# Nanobody variants against a Lactobacillus LysR family regulator

The target was a LysR family transcriptional regulator from Lactobacillus, and the sequence used may represent a single domain. Its site was a largely helical surface with an adjoining loop. All structures and binding effects were computed rather than measured.

Target sequence: MNFKQLNYFLVVAEEGQITSAAKRLFVGQPALSYQLKQLEEELGAKLFIRQPYGIELTEAGKKLRDYAGQILTLAKNVQTEITELDRGDSFCGHDRHGRRGSGQSQRDRDQ

Starting nanobody (VHH) sequence: QVQLQESGGGLVQPGGSLRLSCAASGTNVGDTPMGWYRQAPGKERELVASIFYFDLTGYAESVEGRFTISRDNVKNTLYLQMNSLKPEDTAMYYCRDFSSGSWGQGTQVTVSS

Predicted structure:
Amino acid sequence: MNFKQLNYFLVVAEEGQITSAAKRLFVGQPALSYQLKQLEEELGAKLFIRQPYGIELTEAGKKLRDYAGQILTLAKNVQTEITELDRGDSFCGHDRHGRRGSGQSQRDRDQ
Amino acid sequence: QVQLQESGGGLVQPGGSLRLSCAASGTNVGDTPMGWYRQAPGKERELVASIFYFDLTGYAESVEGRFTISRDNVKNTLYLQMNSLKPEDTAMYYCRDFSSGSWGQGTQVTVSS
């Protein structure tokens, strides 16, 4: 289970159709479907119900939607907090007079 | 109620750059899927750049490598940096919040000599 799979899951859940989700993600539909299938296999449950008009979430899918949102939010929060420390917070700021941290690897981590 | 307001459009020469801004209210741009669309005269509105959770981004082939979508959570603003502009990039540009389906009013980009 990884952040790309959780992103793909959330976008499909919001769009209600794999084709429109793939378009918005700018990815191939087969690649999107494969990642969702890998996620279902890892979790041991189906997350979607196929319908004539699109897809809906199973009960497992609804639970994953709630947790996936929290996981991705926490990941963003951690990234933001570490980046703010690197901007010359108390410890990193003491290392260099001209530039707080040499910073290429630290700044590039945010990208 | 989600409201989106684009700015930063204008007239620019081929090869030039512009940065579009989309100021939002009623939503948190840092945590919602968003995108930039464009509509040239006589054509349908097309998605050119998107940003998702944890800043996963995507680009249409016609703009990849030239355009960069980003956002600033403090200013609650979505950006589109457009470099190496071409006459075919001439269009009205719109931001969209995918979660609410809301659109901005658009900002005109014109690339001509």

Numbering runs sequentially along each chain rather than following an antibody scheme. The starting binder engaged mainly through CDR2, with framework Leu47 and Ala60 against target Phe26 and CDR3 near target Arg24. Each variant was made from the best design so far, called the reference, and compared with it.

## 1. Y59A/S99R

Binding was examined for Y59A/S99R, and the prediction was a gain over the starting design. In CDR2, Ala59 only grazed target Phe26, as Tyr59 had. In CDR3, Ser99 had brushed target Glu14, whereas Arg99 found no stable partner. These contacts did not explain the gain. The variant became the reference.

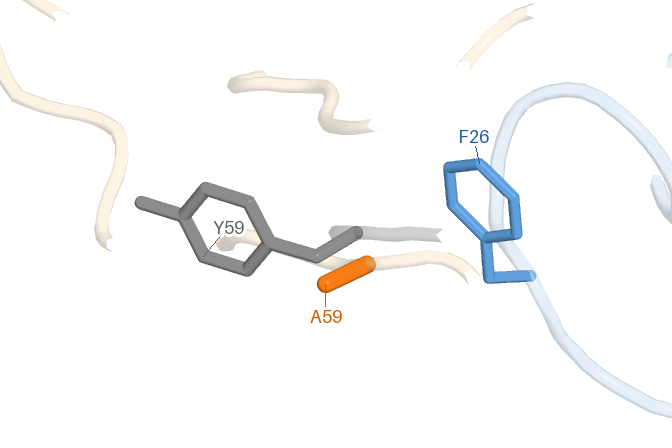
Y59A beside target Phe26, with the old side chain in gray, the new one in orange and target residues in blue. Here and below, any dashes link polar atoms that lie close in one sampled model; some don't hold up in repeat predictions, and the text doesn't count them.

## 2. S50N/F52L

Edited by S50N/F52L, the binder was predicted to bind far less strongly. In CDR2, Ser50 had hydrogen-bonded to the backbone of target Arg24, and Phe52 had rested against target Val11, Arg24 and Leu25. The variant could not be placed reliably. The longer asparagine may have disrupted the hydrogen bond, or leucine may have fitted the neighboring patch poorly.

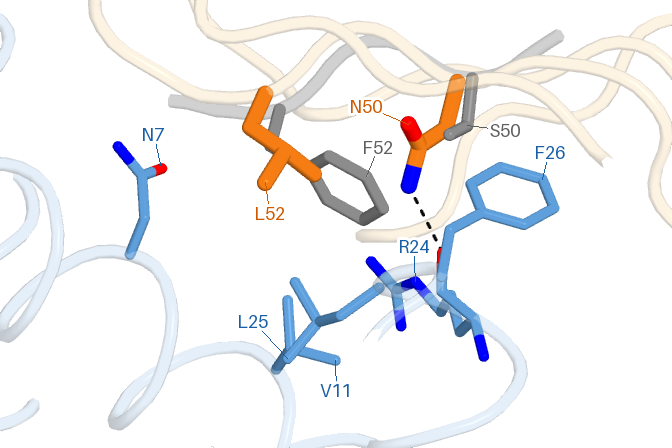
S50N/F52L with target Asn7, Val11, Arg24, Leu25 and Phe26.

## 3. G30E/L56W/R96P

G30E/L56W/R96P left the modelled hold on the target much looser. Gly30 in CDR1 had skimmed target Lys76, Leu56 in CDR2 had lain against target Asn7 and Tyr8, and Arg96 in CDR3 had sat near target Arg24. No dependable binding geometry emerged. Tryptophan may have been too bulky, or proline may have distorted the base of CDR3.

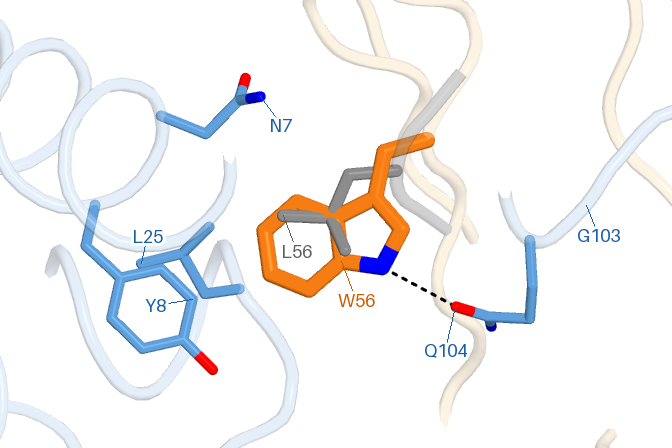
L56W with target Asn7, Tyr8 and Leu25.

## 4. D31L/F52H/A59Y

With D31L/F52H/A59Y, predicted affinity held roughly steady. Leu31 in CDR1 reached target Thr73, where aspartate had lacked a lasting contact. His52 retained the contacts of phenylalanine and added a hydrogen bond to the target Arg24 backbone, while Tyr59 remained peripheral.

The binder shifted, separating its Ser50 from target Phe26 and its Arg96 from target Arg24. Gains and losses may have cancelled, and the reference was kept.

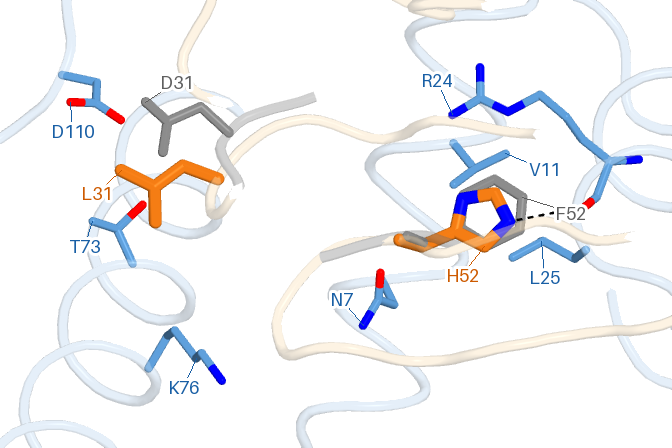
F52H and D31L with target Val11, Arg24, Leu25 and Thr73.

## 5. Y53R/L56F/R96L

Computed affinity following Y53R/L56F/R96L turned out higher. Phe56 kept leucine's contacts with target Asn7 and Tyr8 and extended to target Lys4 and Leu25. Leu96 removed a positive charge from beside the likewise positive target Arg24. Arg53 in CDR2, however, made no persistent contact, giving up tyrosine's hydrogen bonds to target Asn7 and Glu14.

As the binder moved, its Phe54 exchanged target Phe3 and Ala75 for Gly69, Leu72 and Thr73. Broader packing and reduced repulsion plausibly outweighed the lost bonds, although no mutation was isolated. This variant became the reference.

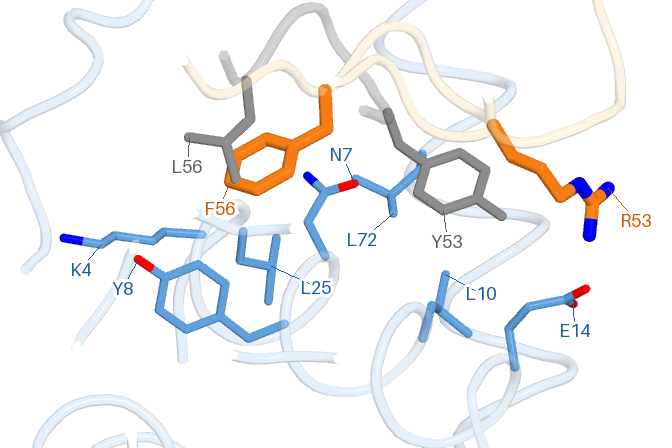
L56F and Y53R with target Lys4, Asn7, Tyr8, Glu14 and Leu25.

## 6. F52I/F56Y/G58A

For F52I/F56Y/G58A, the predicted result was a large loss relative to the reference. Ile52 touched only target Val11, losing Arg24 and Leu25, and Tyr56 lost target Lys4 and Tyr8. Ala58 in CDR2 pressed more closely on target Leu25 and Phe26 than glycine had, and the binder shifted. Thinner packing at positions 52 and 56 probably outweighed that addition.

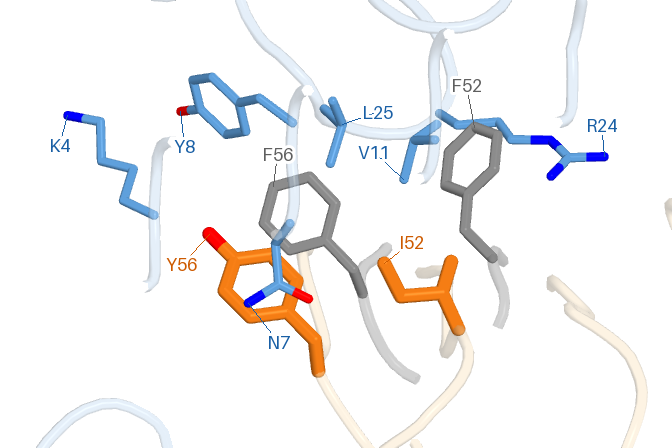
F56Y and F52I with target Lys4, Asn7, Tyr8, Val11, Arg24 and Leu25.

## 7. S50A/D55E

Once edited by S50A/D55E, the binder was expected to bind much more weakly. Glu55 in CDR2 preserved aspartate's salt bridge to target Lys76. Ala50, lacking a hydroxyl, lost the hydrogen bond to the target Arg24 backbone, and the pose changed. That missing bond was the likelier cause, though the longer glutamate could also have displaced the loop.

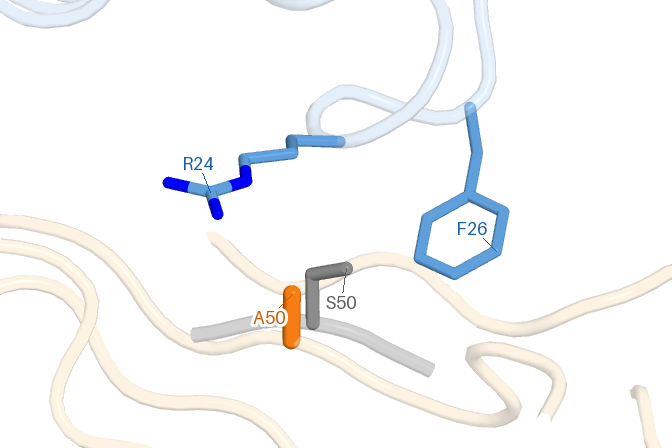
S50A beside target Arg24 and Phe26.

## 8. F52W/F54Y/G58W

F52W/F54Y/G58W made the predicted grip far looser. Binder Phe52 had covered the target Val11 patch, Phe54 had contacted target Leu10, Gly69, Leu72 and Thr73, and Gly58 had lain near target Leu25 and Phe26. The variant had no trustworthy placement. All three CDR2 residues grew, so crowding was a reasonable explanation.

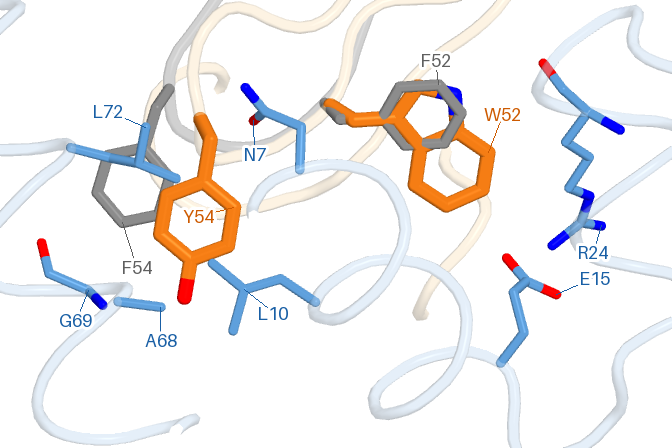
F54Y and F52W laid onto the reference pose, with target Asn7, Leu10, Arg24, Gly69 and Leu72.

## 9. F52Y/F98G

When the binder carried F52Y/F98G, its computed affinity fell steeply. Both Phe52 and CDR3 Phe98 had leaned on target Arg24, and the variant's orientation was uncertain. Glycine removed one ring entirely, while tyrosine may have brought a hydroxyl into a partly nonpolar patch that could not accommodate it.

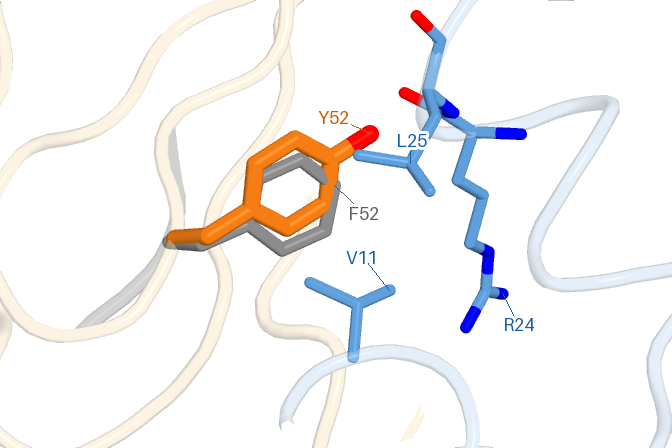
F52Y laid onto the reference pose, with target Val11, Arg24 and Leu25.

## 10. S50V/F98Y

Predicted affinity after S50V/F98Y proved much lower. Both binder positions had engaged target Arg24, and no reliable complex was obtained. Valine could not supply serine's side-chain hydrogen bond, but the added hydroxyl of Tyr98 may also have contributed.

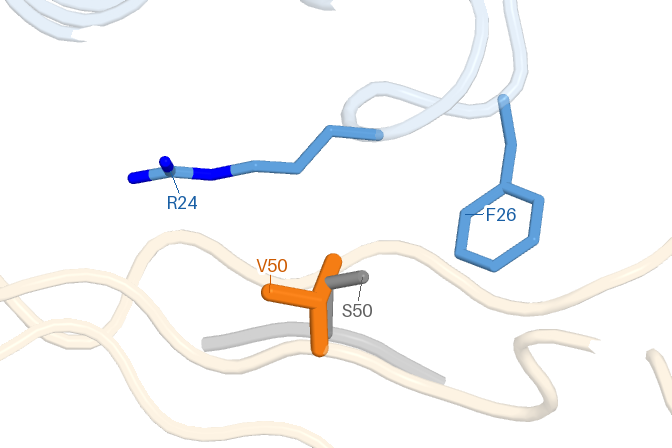
S50V beside target Arg24 and Phe26.

## 11. S50V/G58V

Binding of S50V/G58V was modelled, and the result was a large loss against the reference. The variant lacked a well-defined position on the target. Val50 again removed the hydroxyl that had bonded to target Arg24, this time with binder Phe98 intact. Val58 added branched bulk near target Leu25 and Phe26, so either mutation could have been responsible.

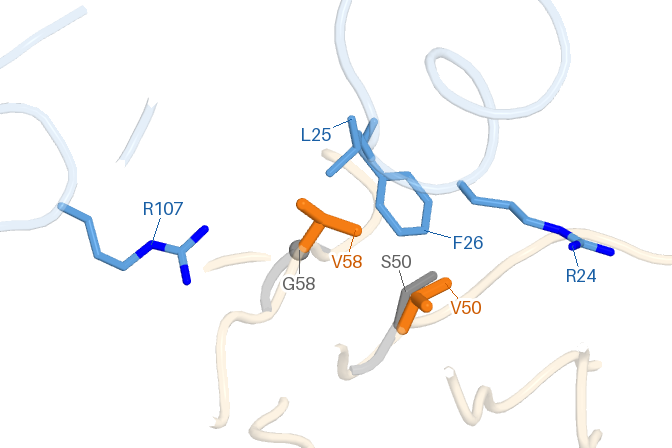
G58V and S50V laid onto the reference pose, with target Arg24, Leu25 and Phe26.

## 12. F52M/R53H

With F52M/R53H, the binder was predicted to bind more strongly. Met52 maintained phenylalanine's contacts with target Val11, Arg24 and Leu25, perhaps helped by its flexibility. Unlike the unengaged arginine, His53 lay against target Leu10 and hydrogen-bonded to target Glu14, while its backbone bonded to target Asn7.

In the adjusted pose, binder Ser50 regained target Phe26, Phe54 traded target Gly69 and Thr73 for Phe3 and Ala75, and Phe56 left target Tyr8. The restored hydrogen bonds offered a plausible explanation, though the mutations were not separated. The variant became the reference.

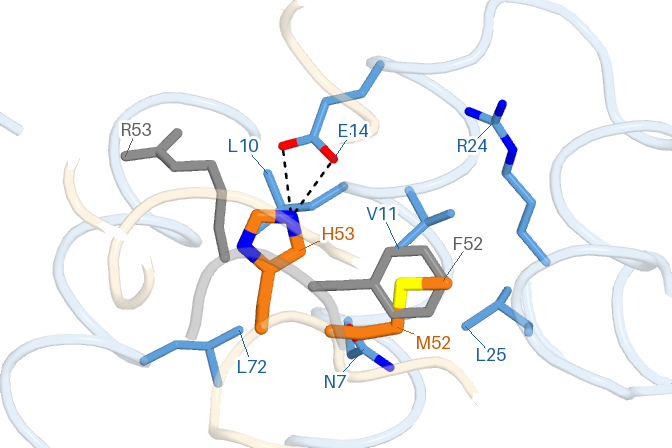
F52M/R53H with target Asn7, Leu10, Val11, Glu14, Arg24 and Leu25.

## 13. S50W/F98Y

S50W/F98Y left the computed hold much looser than that of the reference. Binder Ser50 had fitted against target Arg24 and Phe26, with Phe98 also on Arg24. The variant could not be docked with confidence. Tryptophan was probably too large for the serine's space, although the effect of Tyr98 remained unresolved.

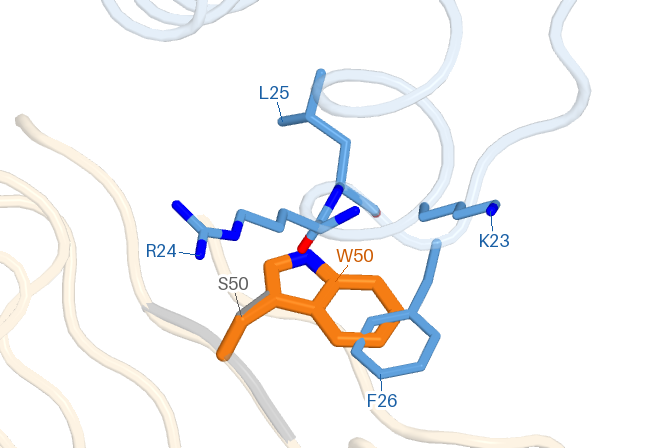
S50W laid onto the reference pose, with target Lys23, Arg24, Leu25 and Phe26.

## 14. H53Y/A59Y/F98W

In the binder carrying H53Y/A59Y/F98W, expected affinity dropped sharply. Tyr53 kept both of histidine's hydrogen bonds and added contacts with target Val11 and Leu72. Tyr59 stayed marginal, and Trp98 still met target Arg24. The binder shifted and its Phe54 lost target Leu72, but these changes did not readily explain so large a decline.

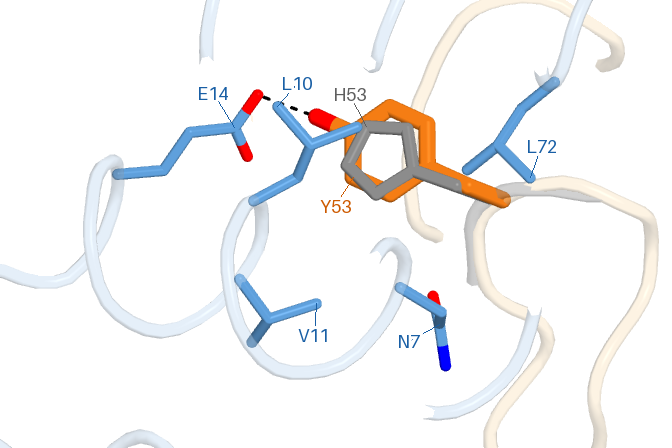
H53Y with target Asn7, Leu10, Val11, Glu14 and Leu72.

## 15. F54M/F98V

Modelled affinity following F54M/F98V came out far lower. Binder Phe54 had nestled among target Phe3, Leu72, Ala75, Lys76 and Gln79, and Phe98 had covered target Arg24. No convincing pose was found. Both replacements were nonpolar, suggesting that ring shape or size mattered at one or both positions.

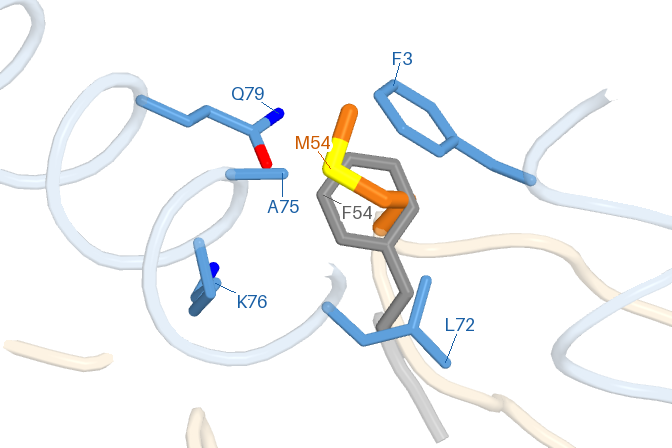
F54M with target Phe3, Leu72, Ala75, Lys76 and Gln79.

## 16. S50G/F54R

For S50G/F54R, the computed result was a large loss relative to the reference. The variant's binding mode was unresolved. Gly50 removed the side chain that had bonded to target Arg24, while Arg54 put a positive charge where a ring had contacted target Phe3, Leu72 and Lys76. Either change could have destabilized the interface.

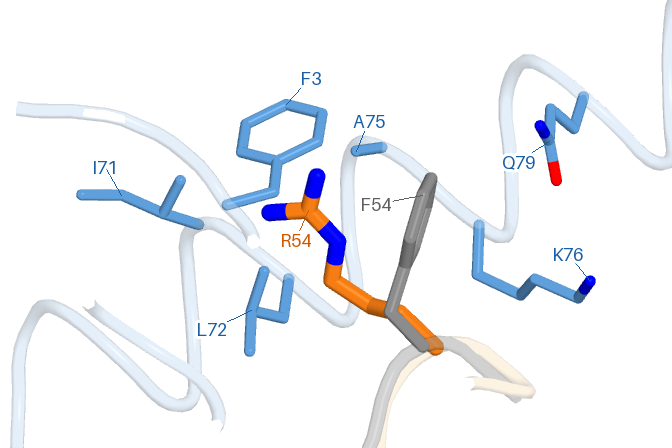
F54R laid onto the reference pose, with target Phe3, Leu72, Ala75, Lys76 and Gln79.

## Final design and target preferences

The best design was variant 12, which carried F52M/Y53H/L56F/Y59A/R96L/S99R relative to the start. It was predicted to bind far better than the starting nanobody, with a confidently modelled interface.

Final sequence: QVQLQESGGGLVQPGGSLRLSCAASGTNVGDTPMGWYRQAPGKERELVASIMHFDFTGAAESVEGRFTISRDNVKNTLYLQMNSLKPEDTAMYYCLDFRSGSWGQGTQVTVSS

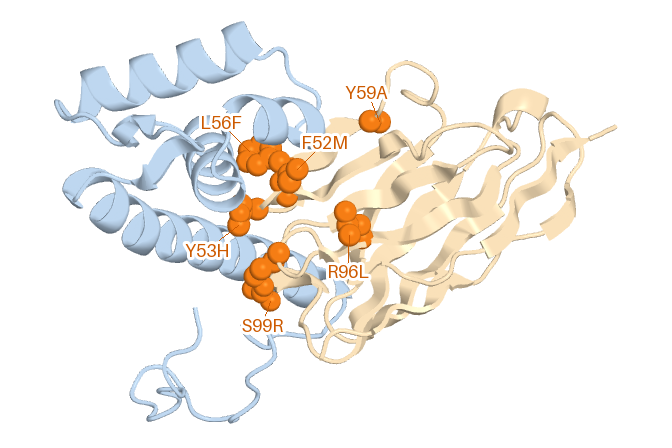
The final complex, with the target in pale blue, the binder in pale orange and side chains that differ from the start as orange spheres.

The predictions favored an interface carried by CDR2. At binder position 50 they favored serine, hydrogen-bonded to the target Arg24 backbone. Position 52 suited a side chain spanning target Val11, Arg24 and Leu25, as methionine, phenylalanine and histidine did. His53 supplied hydrogen bonds to target Asn7 and Glu14, and Asp55 paired with target Lys76.

Phenylalanine was favored at binder position 54 against target Phe3 and Leu72, at 56 beside target Lys4 and Asn7, and at 98 on target Arg24. Framework Leu47 and Ala60 covered target Phe26, and neutral Leu96 avoided a like charge near target Arg24.

The predictions argued against replacing binder Ser50, Phe54 or Phe98, or enlarging Gly58, since every variant that did so fared much worse. Because all mutations were made in combination, these preferences remained inferences rather than isolated effects.